Editing a nanobody against heat shock protein HslJ

The target was heat shock protein HslJ from Spirosoma: MNFQSIGSLFVSLSLLVMACSSSKPATDTLSLTETRWVLVDVQGQPVKSSGTDRDASIQFTDADHKVTGSTGCNRMFGTYELPDAGKIKFVGIGSTKMACPDMSTESAFVKALEQTNAYSISGNELQLKNDQTLVARLQAQASN

The starting nanobody, numbered sequentially along its chain, was: EVQLVESGGGLVQAGGSLRLSCVASGITISNDFMAWYRQPPGNERDWVATIKGDLTFYADSVKGRFTVSRDNAKNTLYLQMNSLEPEDTATYYCWDSGYEIWGQGTLVTVSS

Predicted starting complex, target first:
């Protein structure tokens, strides 16, 4: 009488799927914090860059959750919260409120920050979103 | 009448310290953004520091050297400036975001 042994191939290792959570792109992705993010698009309108420190921009500080920036003319200040992965909330955003030759970028930028509840970073670009709707795009400053 | 009056400027050697004061009258300085700006000779006005409540914010060029504070009982905003450099030479202005007013400025000259 023949012995029937079925040689099972060890085909499926679904346990390797759990290792995908360890593949974070830490070295190729810029951090949200300690990066100066220069505004390039807000509320569907392109923002002209002068290439100077006066460009509309924001920077996040990890230690105290402060945000600082420029509207192109005024300084912006406030705090931020990170409720979940990919989520962000700006709190108490204000500006110095000086009269400026062009207030349209300032108004749009402040409004975009107030509407923001999500973000993503891809390469050197930060996207701010209200749910799935893009409200601002920012690029990392090239100089360190 | 609503006014901001800066004082405490003067001539100081590099590495020295000064404390600027901004006394408010006709307004209360609590709960609004208040800021220090400076205008170097022949240049545009640059932001230096901002305070609202207990939150403080600083330009990169002054972090660790300057401290903004306030005394609500005296209705006064302060800027403590330490480790002064010749590049800190400017007229320093106090700004109130709530009333959207400037002070008249106080001159700081840092000699090498």
């Amino acid at each position: 009488m023949n012995f029937q042994s079925i040689g099972s191939l060890f085909v499926s290792l679904s346990l390797l799927v759990m290792a995908c959570s360890s593949s974070k792109p830490a070295t190729d992705t810029l951090s949200l914090t300690e990066t100066r993010w220069v505004l390039v698009d807000v509320q569907g309108q392109p923002v002209k860059s002068s290439g100077t420190d006066r460009d509309a921009s924001i920077q996040f500080t990890d230690a105290d959750h402060k945000v600082t920036g420029s509207t192109g003319c005024n300084r912006m200040f406030g705090t931020y919260e990170l409720p979940d992965a990919g989520k962000i909330k700006f709190v108490g955003i204000g500006s110095t409120k000086m009269a400026c030759p062009d207030m349209s970028t300032e108004s749009a930028f402040v409004k975009a920050l107030e509407q923001t509840n999500a973000y993503s970073i891809s390469g050197n670009e930060l996207q701010l979103k209200n749910d799935q709707t893009l409200v601002a795009r920012l690029q990392a400053q090239a100089s360190n | 009448e609503v006014q901001l009056v800066e004082s405490g400027g003067g001539l100081v050697q590099a590495g020295g310290s000064l404390r600027l004061s901004c006394v408010a009258s006709g307004i209360t300085i609590s709960n609004d953004f208040m800021a220090w700006y400076r205008q170097p000779p022949g240049n545009e006005r640059d932001w230096v520091a901002t305070i609202k409540g207990d939150l403080t914010f600083y330009a990169d060029s002054v972090k660790g050297r300057f401290t903004v504070s306030r005394d609500n009982a005296k209705n006064t905003l302060y800027l403590q400036m330490n480790s002064l450099e010749p590049e800190d030479t400017a007229t320093y202005y106090c700004w109130d975001s709530g009333y959207e007013i400037w002070g008249q400025g106080t001159l700081v000259t840092v000699s090498s």

Every structure and every effect on binding here was computed rather than measured, resting on how a structure prediction model judged the interface.

The first design changed the binder's Phe33 to Leu in CDR1 and Ser97 to His in CDR3. From what the model said, the pair likely diminished binding greatly. Phe33 had rested against the target's Phe77 and Gly94, while Ser97 had hydrogen-bonded to the target backbone at Ser95 and Thr96. The variant could not be placed reliably. A histidine ring may have been too bulky so close to that backbone, but either edit could have contributed.

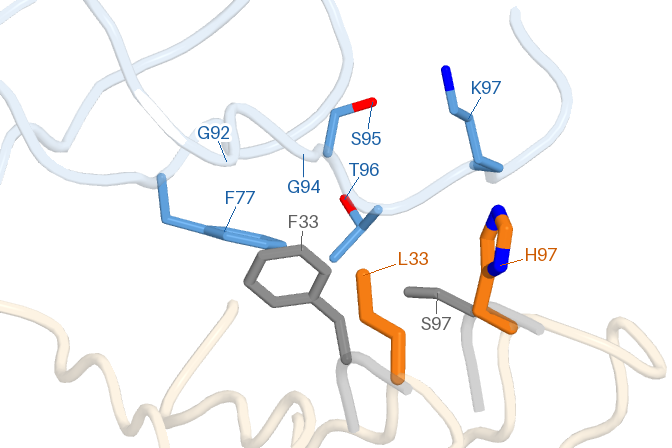
Phe33 to Leu and Ser97 to His, with old side chains in gray, new ones in orange, and target residues including Phe77, Ser95 and Thr96 in blue. Each close-up shows one of several predicted models, with close polar atoms joined by dashes; the text counts only contacts that most of the models share.

Phe33 to Ile plus Thr56 to Asp in CDR2, versus the starting parent: much stronger predicted binding. Asp56 kept threonine's backbone hydrogen bond to the target's Lys66 and added a salt bridge to it. Ile33 still touched target Gly94 but no longer Phe77. Elsewhere, the binder's Lys52 gained a hydrogen bond to the backbone of target Gly92, and its Leu55 drew away from target Thr79. Both the charge pair and the slimmer side chain may have helped. This design became the parent.

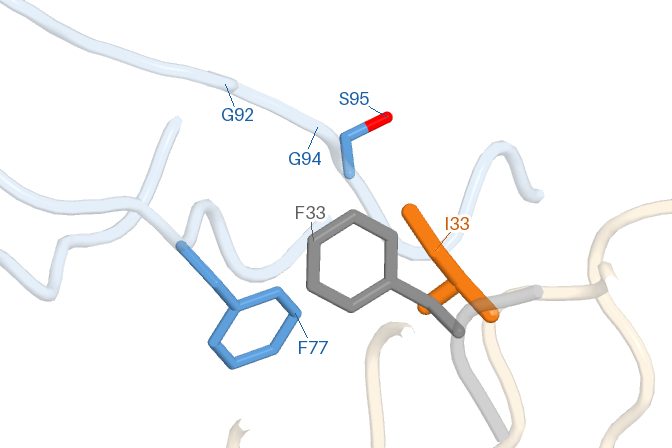
Phe33 to Ile, beside target Phe77, Gly92, Gly94 and Ser95.

Next to that parent, a design with Asp56 to Arg, Phe57 to Tyr and Trp95 to His was predicted to bind far worse. No dependable complex emerged. Arginine would have put a positive charge beside the target's positive Lys66, and histidine offered less surface than the CDR3 tryptophan that had covered target Thr96 and Met98. Both were plausible costs, though neither was tested alone.

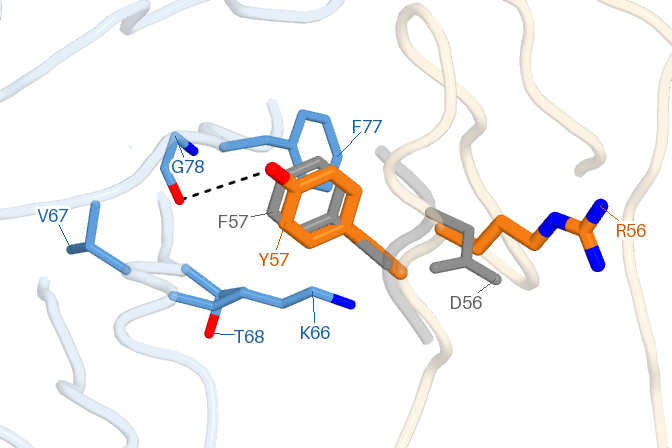
Phe57 to Tyr and Asp56 to Arg, near target Lys66, Thr68 and Phe77.

After Ile33 to Val and Phe57 to Tyr, the binder was expected to hold the target much more loosely than the parent did. The shorter valine lost target Gly94 and only grazed Ser95. Tyr57 gained a hydrogen bond to the backbone of target Gly78 but gave up phenylalanine's contact with Thr68. The new bond apparently did not make up for the lost packing.

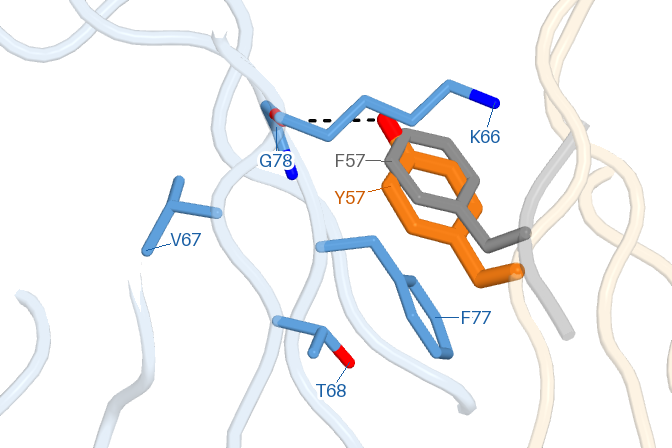
Phe57 to Tyr, among target Lys66, Thr68, Phe77 and Gly78.

In a word, the prediction for Thr50 to Tyr, Phe57 to Tyr and Ser97 to Leu was worse, and by a wide margin. In the parent, the small Thr50 of CDR2 lay against target Phe77, and Ser97 against target Thr96 and Lys97. Enlarging both may have crowded the interface, although the model gave no trustworthy arrangement to confirm it.

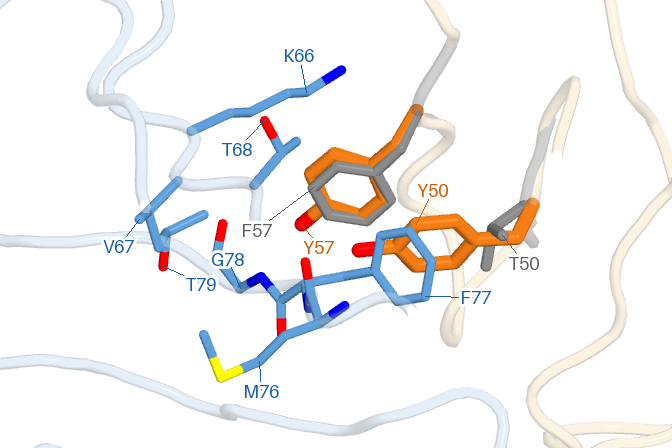
Phe57 to Tyr and Thr50 to Tyr, laid onto the parent's pose near target Lys66, Phe77 and Gly78.

According to the model, Ile33 to Trp, Lys52 to Tyr and Ser97 to Gln likely weakened binding sharply. The old residues had all met one target loop, at Gly94, Gly92 and the Thr96 and Lys97 pair respectively. Where the new ones sat was uncertain. Tryptophan may have been too large for the space isoleucine had filled.

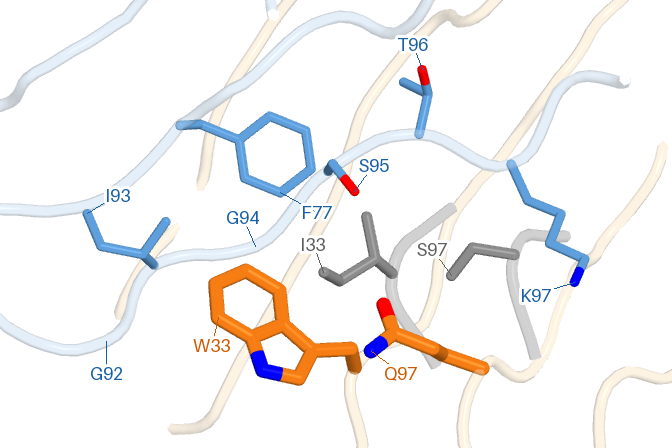
Ile33 to Trp and Ser97 to Gln, with target Phe77 and the stretch from Gly92 to Lys97.

Leu55 to Tyr and Asp56 to Gly, set against the parent: far weaker in the prediction. Leu55 had only brushed the target's Lys66 and Thr79, whereas Asp56 had supplied the salt bridge to Lys66. Glycine removed that charge and may have loosened CDR2, but the variant had no settled binding position to inspect.

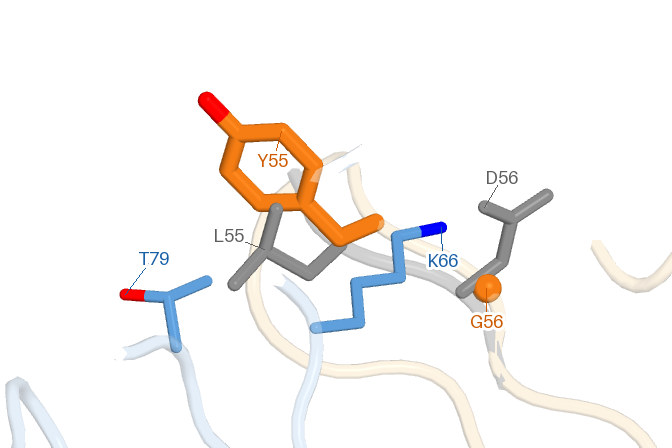
Asp56 to Gly and Leu55 to Tyr, laid onto the parent's pose beside target Lys66 and Thr79.

Compared with the parent, the design carrying Asp32 to Lys, Ile33 to Leu and Asp56 to Thr bound about equally well in the model. Position 32 made no lasting target contact with either charge. Leu33 reached target Ser95 and Thr96 as well as Gly94, while Thr56 lost the salt bridge to Lys66. A gain and a loss may have cancelled, and the parent stayed.

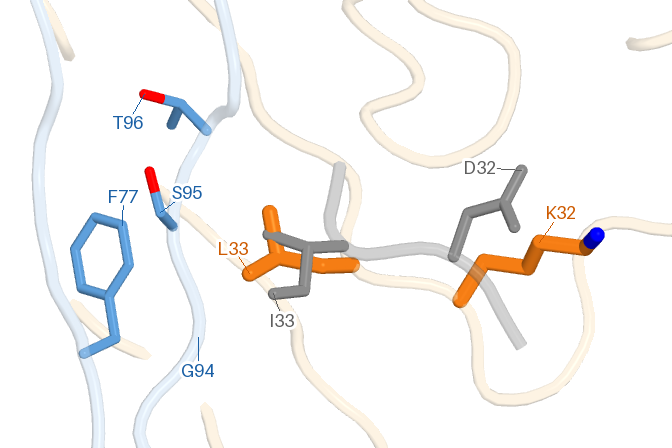
Ile33 to Leu and Asp32 to Lys, with target Phe77, Gly94, Ser95 and Thr96.

After Asp56 to Thr and Ser97 to Asn, the binder's predicted grip was looser than the parent's. Asn97 added hydrogen bonds to the target backbone at Ser95 and Lys97, but the binder's Trp95 lost its bond to the backbone of target Thr96. The Lys66 salt bridge disappeared again, which was a likely source of the decline.

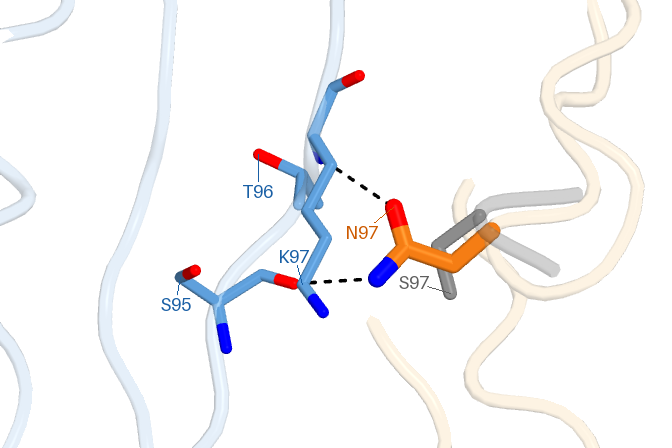
Ser97 to Asn, beside target Ser95, Thr96 and Lys97.

Summed up in a word, the forecast for Asn31 to Ser and Ile33 to Leu was better. Neither residue at CDR1 position 31 touched the target consistently. Leu33 again spread across target Gly94, Ser95 and Thr96, this time with Asp56 in place. That broader packing was the likelier explanation, though an indirect effect of Ser31 could not be excluded. Both edits were carried forward into the new parent.

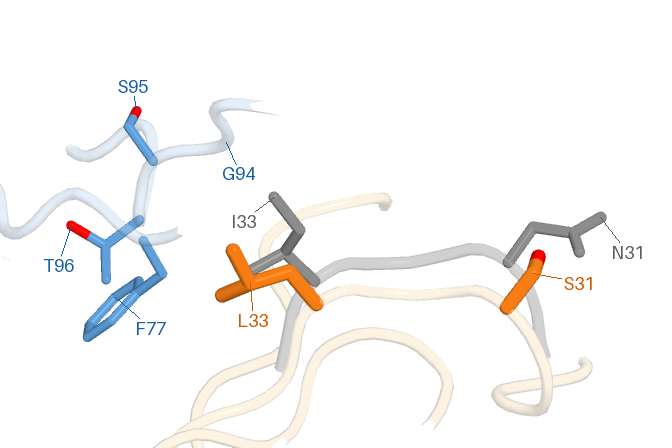
Ile33 to Leu and Asn31 to Ser, with target Phe77, Gly94, Ser95 and Thr96.

The model indicated that Leu33 to Ser and Leu55 to Phe likely reduced binding severely. It found no convincing way to seat this design. A small polar serine probably could not replace leucine's packing along the target loop, while the phenylalanine went to a position that had hardly met the target.

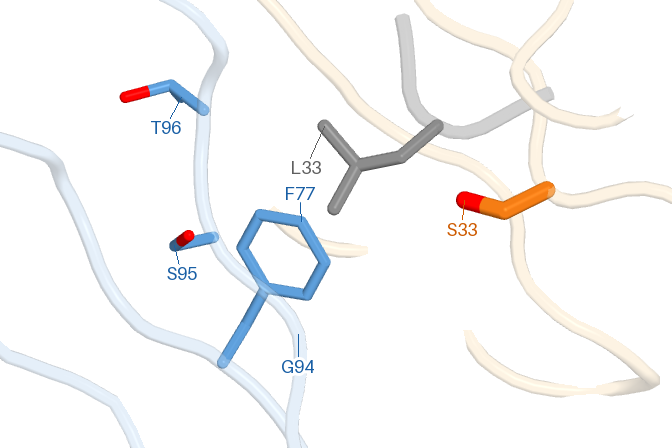
Leu33 to Ser, near target Phe77, Gly94, Ser95 and Thr96.

Asp56 to Tyr and Glu100 to Tyr versus the parent: much weaker computed binding. Glu100, in CDR3, had only skimmed target Lys97, so trading the salt-bridging Asp56 for a bulky neutral ring was the more obvious suspect. The variant's placement was too uncertain to show what either tyrosine did.

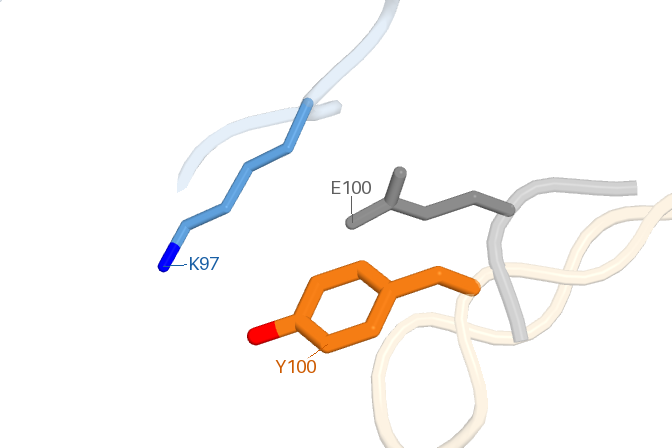
Glu100 to Tyr, beside target Lys97.

Next to the parent, the design with Leu33 to Asn and Thr50 to Val was predicted to bind far worse. Val50 touched target Phe77 as threonine had, but the polar Asn33 lost leucine's packing and made only glancing contact. The binder's Trp47 came off target Phe77, and its Ser97 off Thr96. A new hydrogen bond from binder Tyr37 to Thr96, and packing of binder Lys52 against Phe77, evidently did not compensate.

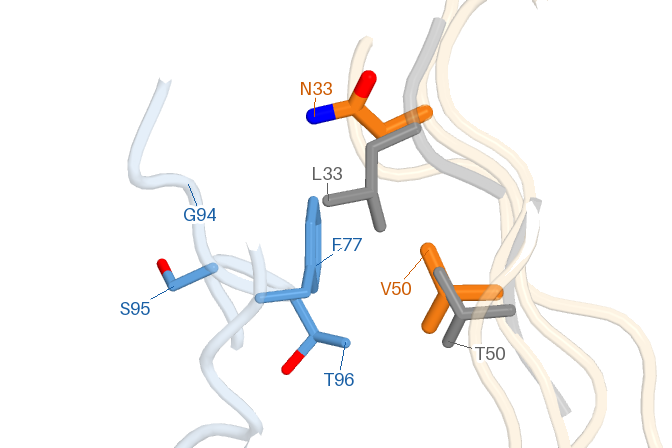
Leu33 to Asn and Thr50 to Val, with target Phe77, Gly94, Ser95 and Thr96.

After Lys52 to Tyr, Ser97 to Asn and Glu100 to Arg, the modelled binder held on more tightly than the parent. Tyr52 kept the hydrogen bond to the backbone of target Gly92 and laid its ring against Phe77 and Gly94. Asn97 bonded to the target backbone at Ser95 and Lys97, and Arg100 packed against that lysine despite their like charges. In exchange, the binder's Leu33 lost target Gly94 and Thr96, and its Trp95 lost the bond to Thr96. This design became the parent. Tyr52 and Asn97 had each appeared in a weaker design, a reminder that a combination's outcome need not apply to each edit in it.

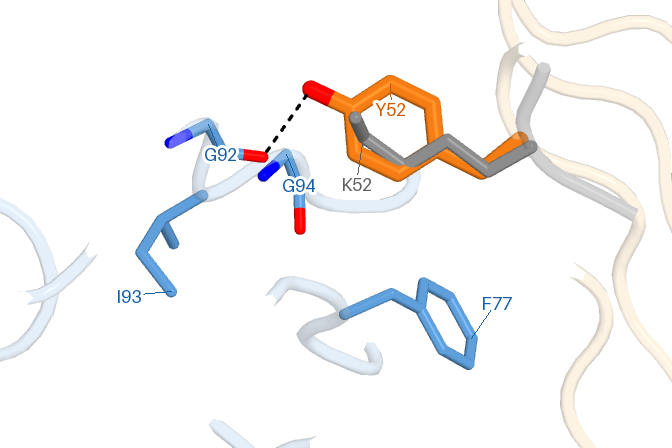
Lys52 to Tyr, beside target Phe77, Gly92, Ile93 and Gly94.

The one-word prediction for Tyr52 to Lys and Asp56 to Thr was worse. The hydrogen bonds to target Gly92 and Lys66 survived, but the ring's packing against Phe77 and Gly94 went, along with the salt bridge. This suggested that at least one of those lost interactions mattered, and the parent was kept.

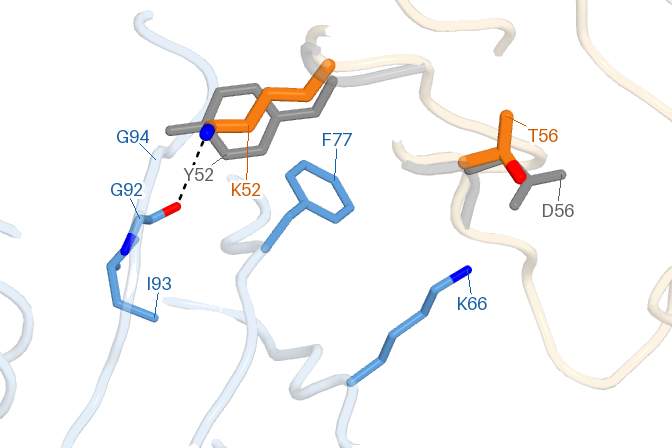
Tyr52 to Lys and Asp56 to Thr, with target Lys66, Phe77, Gly92 and Gly94.

The best design overall therefore carried Asn31 to Ser, Phe33 to Leu, Lys52 to Tyr, Thr56 to Asp, Ser97 to Asn and Glu100 to Arg. It was predicted to bind far better than the start, with a confidently modelled interface.

Its sequence was: EVQLVESGGGLVQAGGSLRLSCVASGITISSDLMAWYRQPPGNERDWVATIYGDLDFYADSVKGRFTVSRDNAKNTLYLQMNSLEPEDTATYYCWDNGYRIWGQGTLVTVSS

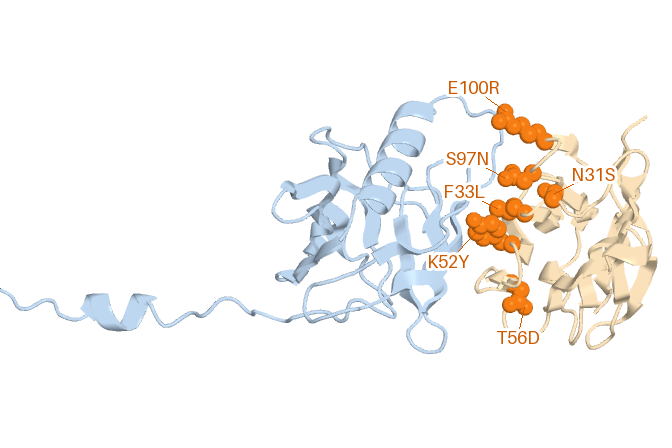
The whole final complex, with the target in pale blue, the binder in pale orange, and side chains that differ from the start as orange spheres.

Taken together, the predictions favored a binder that surrounded the target's Phe77, here with Leu33, Trp47, Thr50, Tyr52 and Phe57, and covered its Met98 with the aromatic Tyr37, Trp95 and Trp102. They favored an acidic side chain at position 56, facing target Lys66. The unedited framework residues Glu44 and Asp46 formed similar salt bridges with target Arg54. Along the target loop from Gly92 to Lys97, the best design used side chains able both to pack and to hydrogen-bond to backbone, Tyr52 and Asn97, with Arg100 alongside. At position 33, a medium-sized hydrophobic residue, leucine or isoleucine, fared best.

The choices to avoid were less certain, because edits always came in groups. No design that gave up Asp56 improved on its parent. Predicted binding fell steeply in every design with tyrosine at 57, a replacement for Thr50, an aromatic ring at 55, histidine, leucine or glutamine at 97, or a small, polar or very large side chain at 33.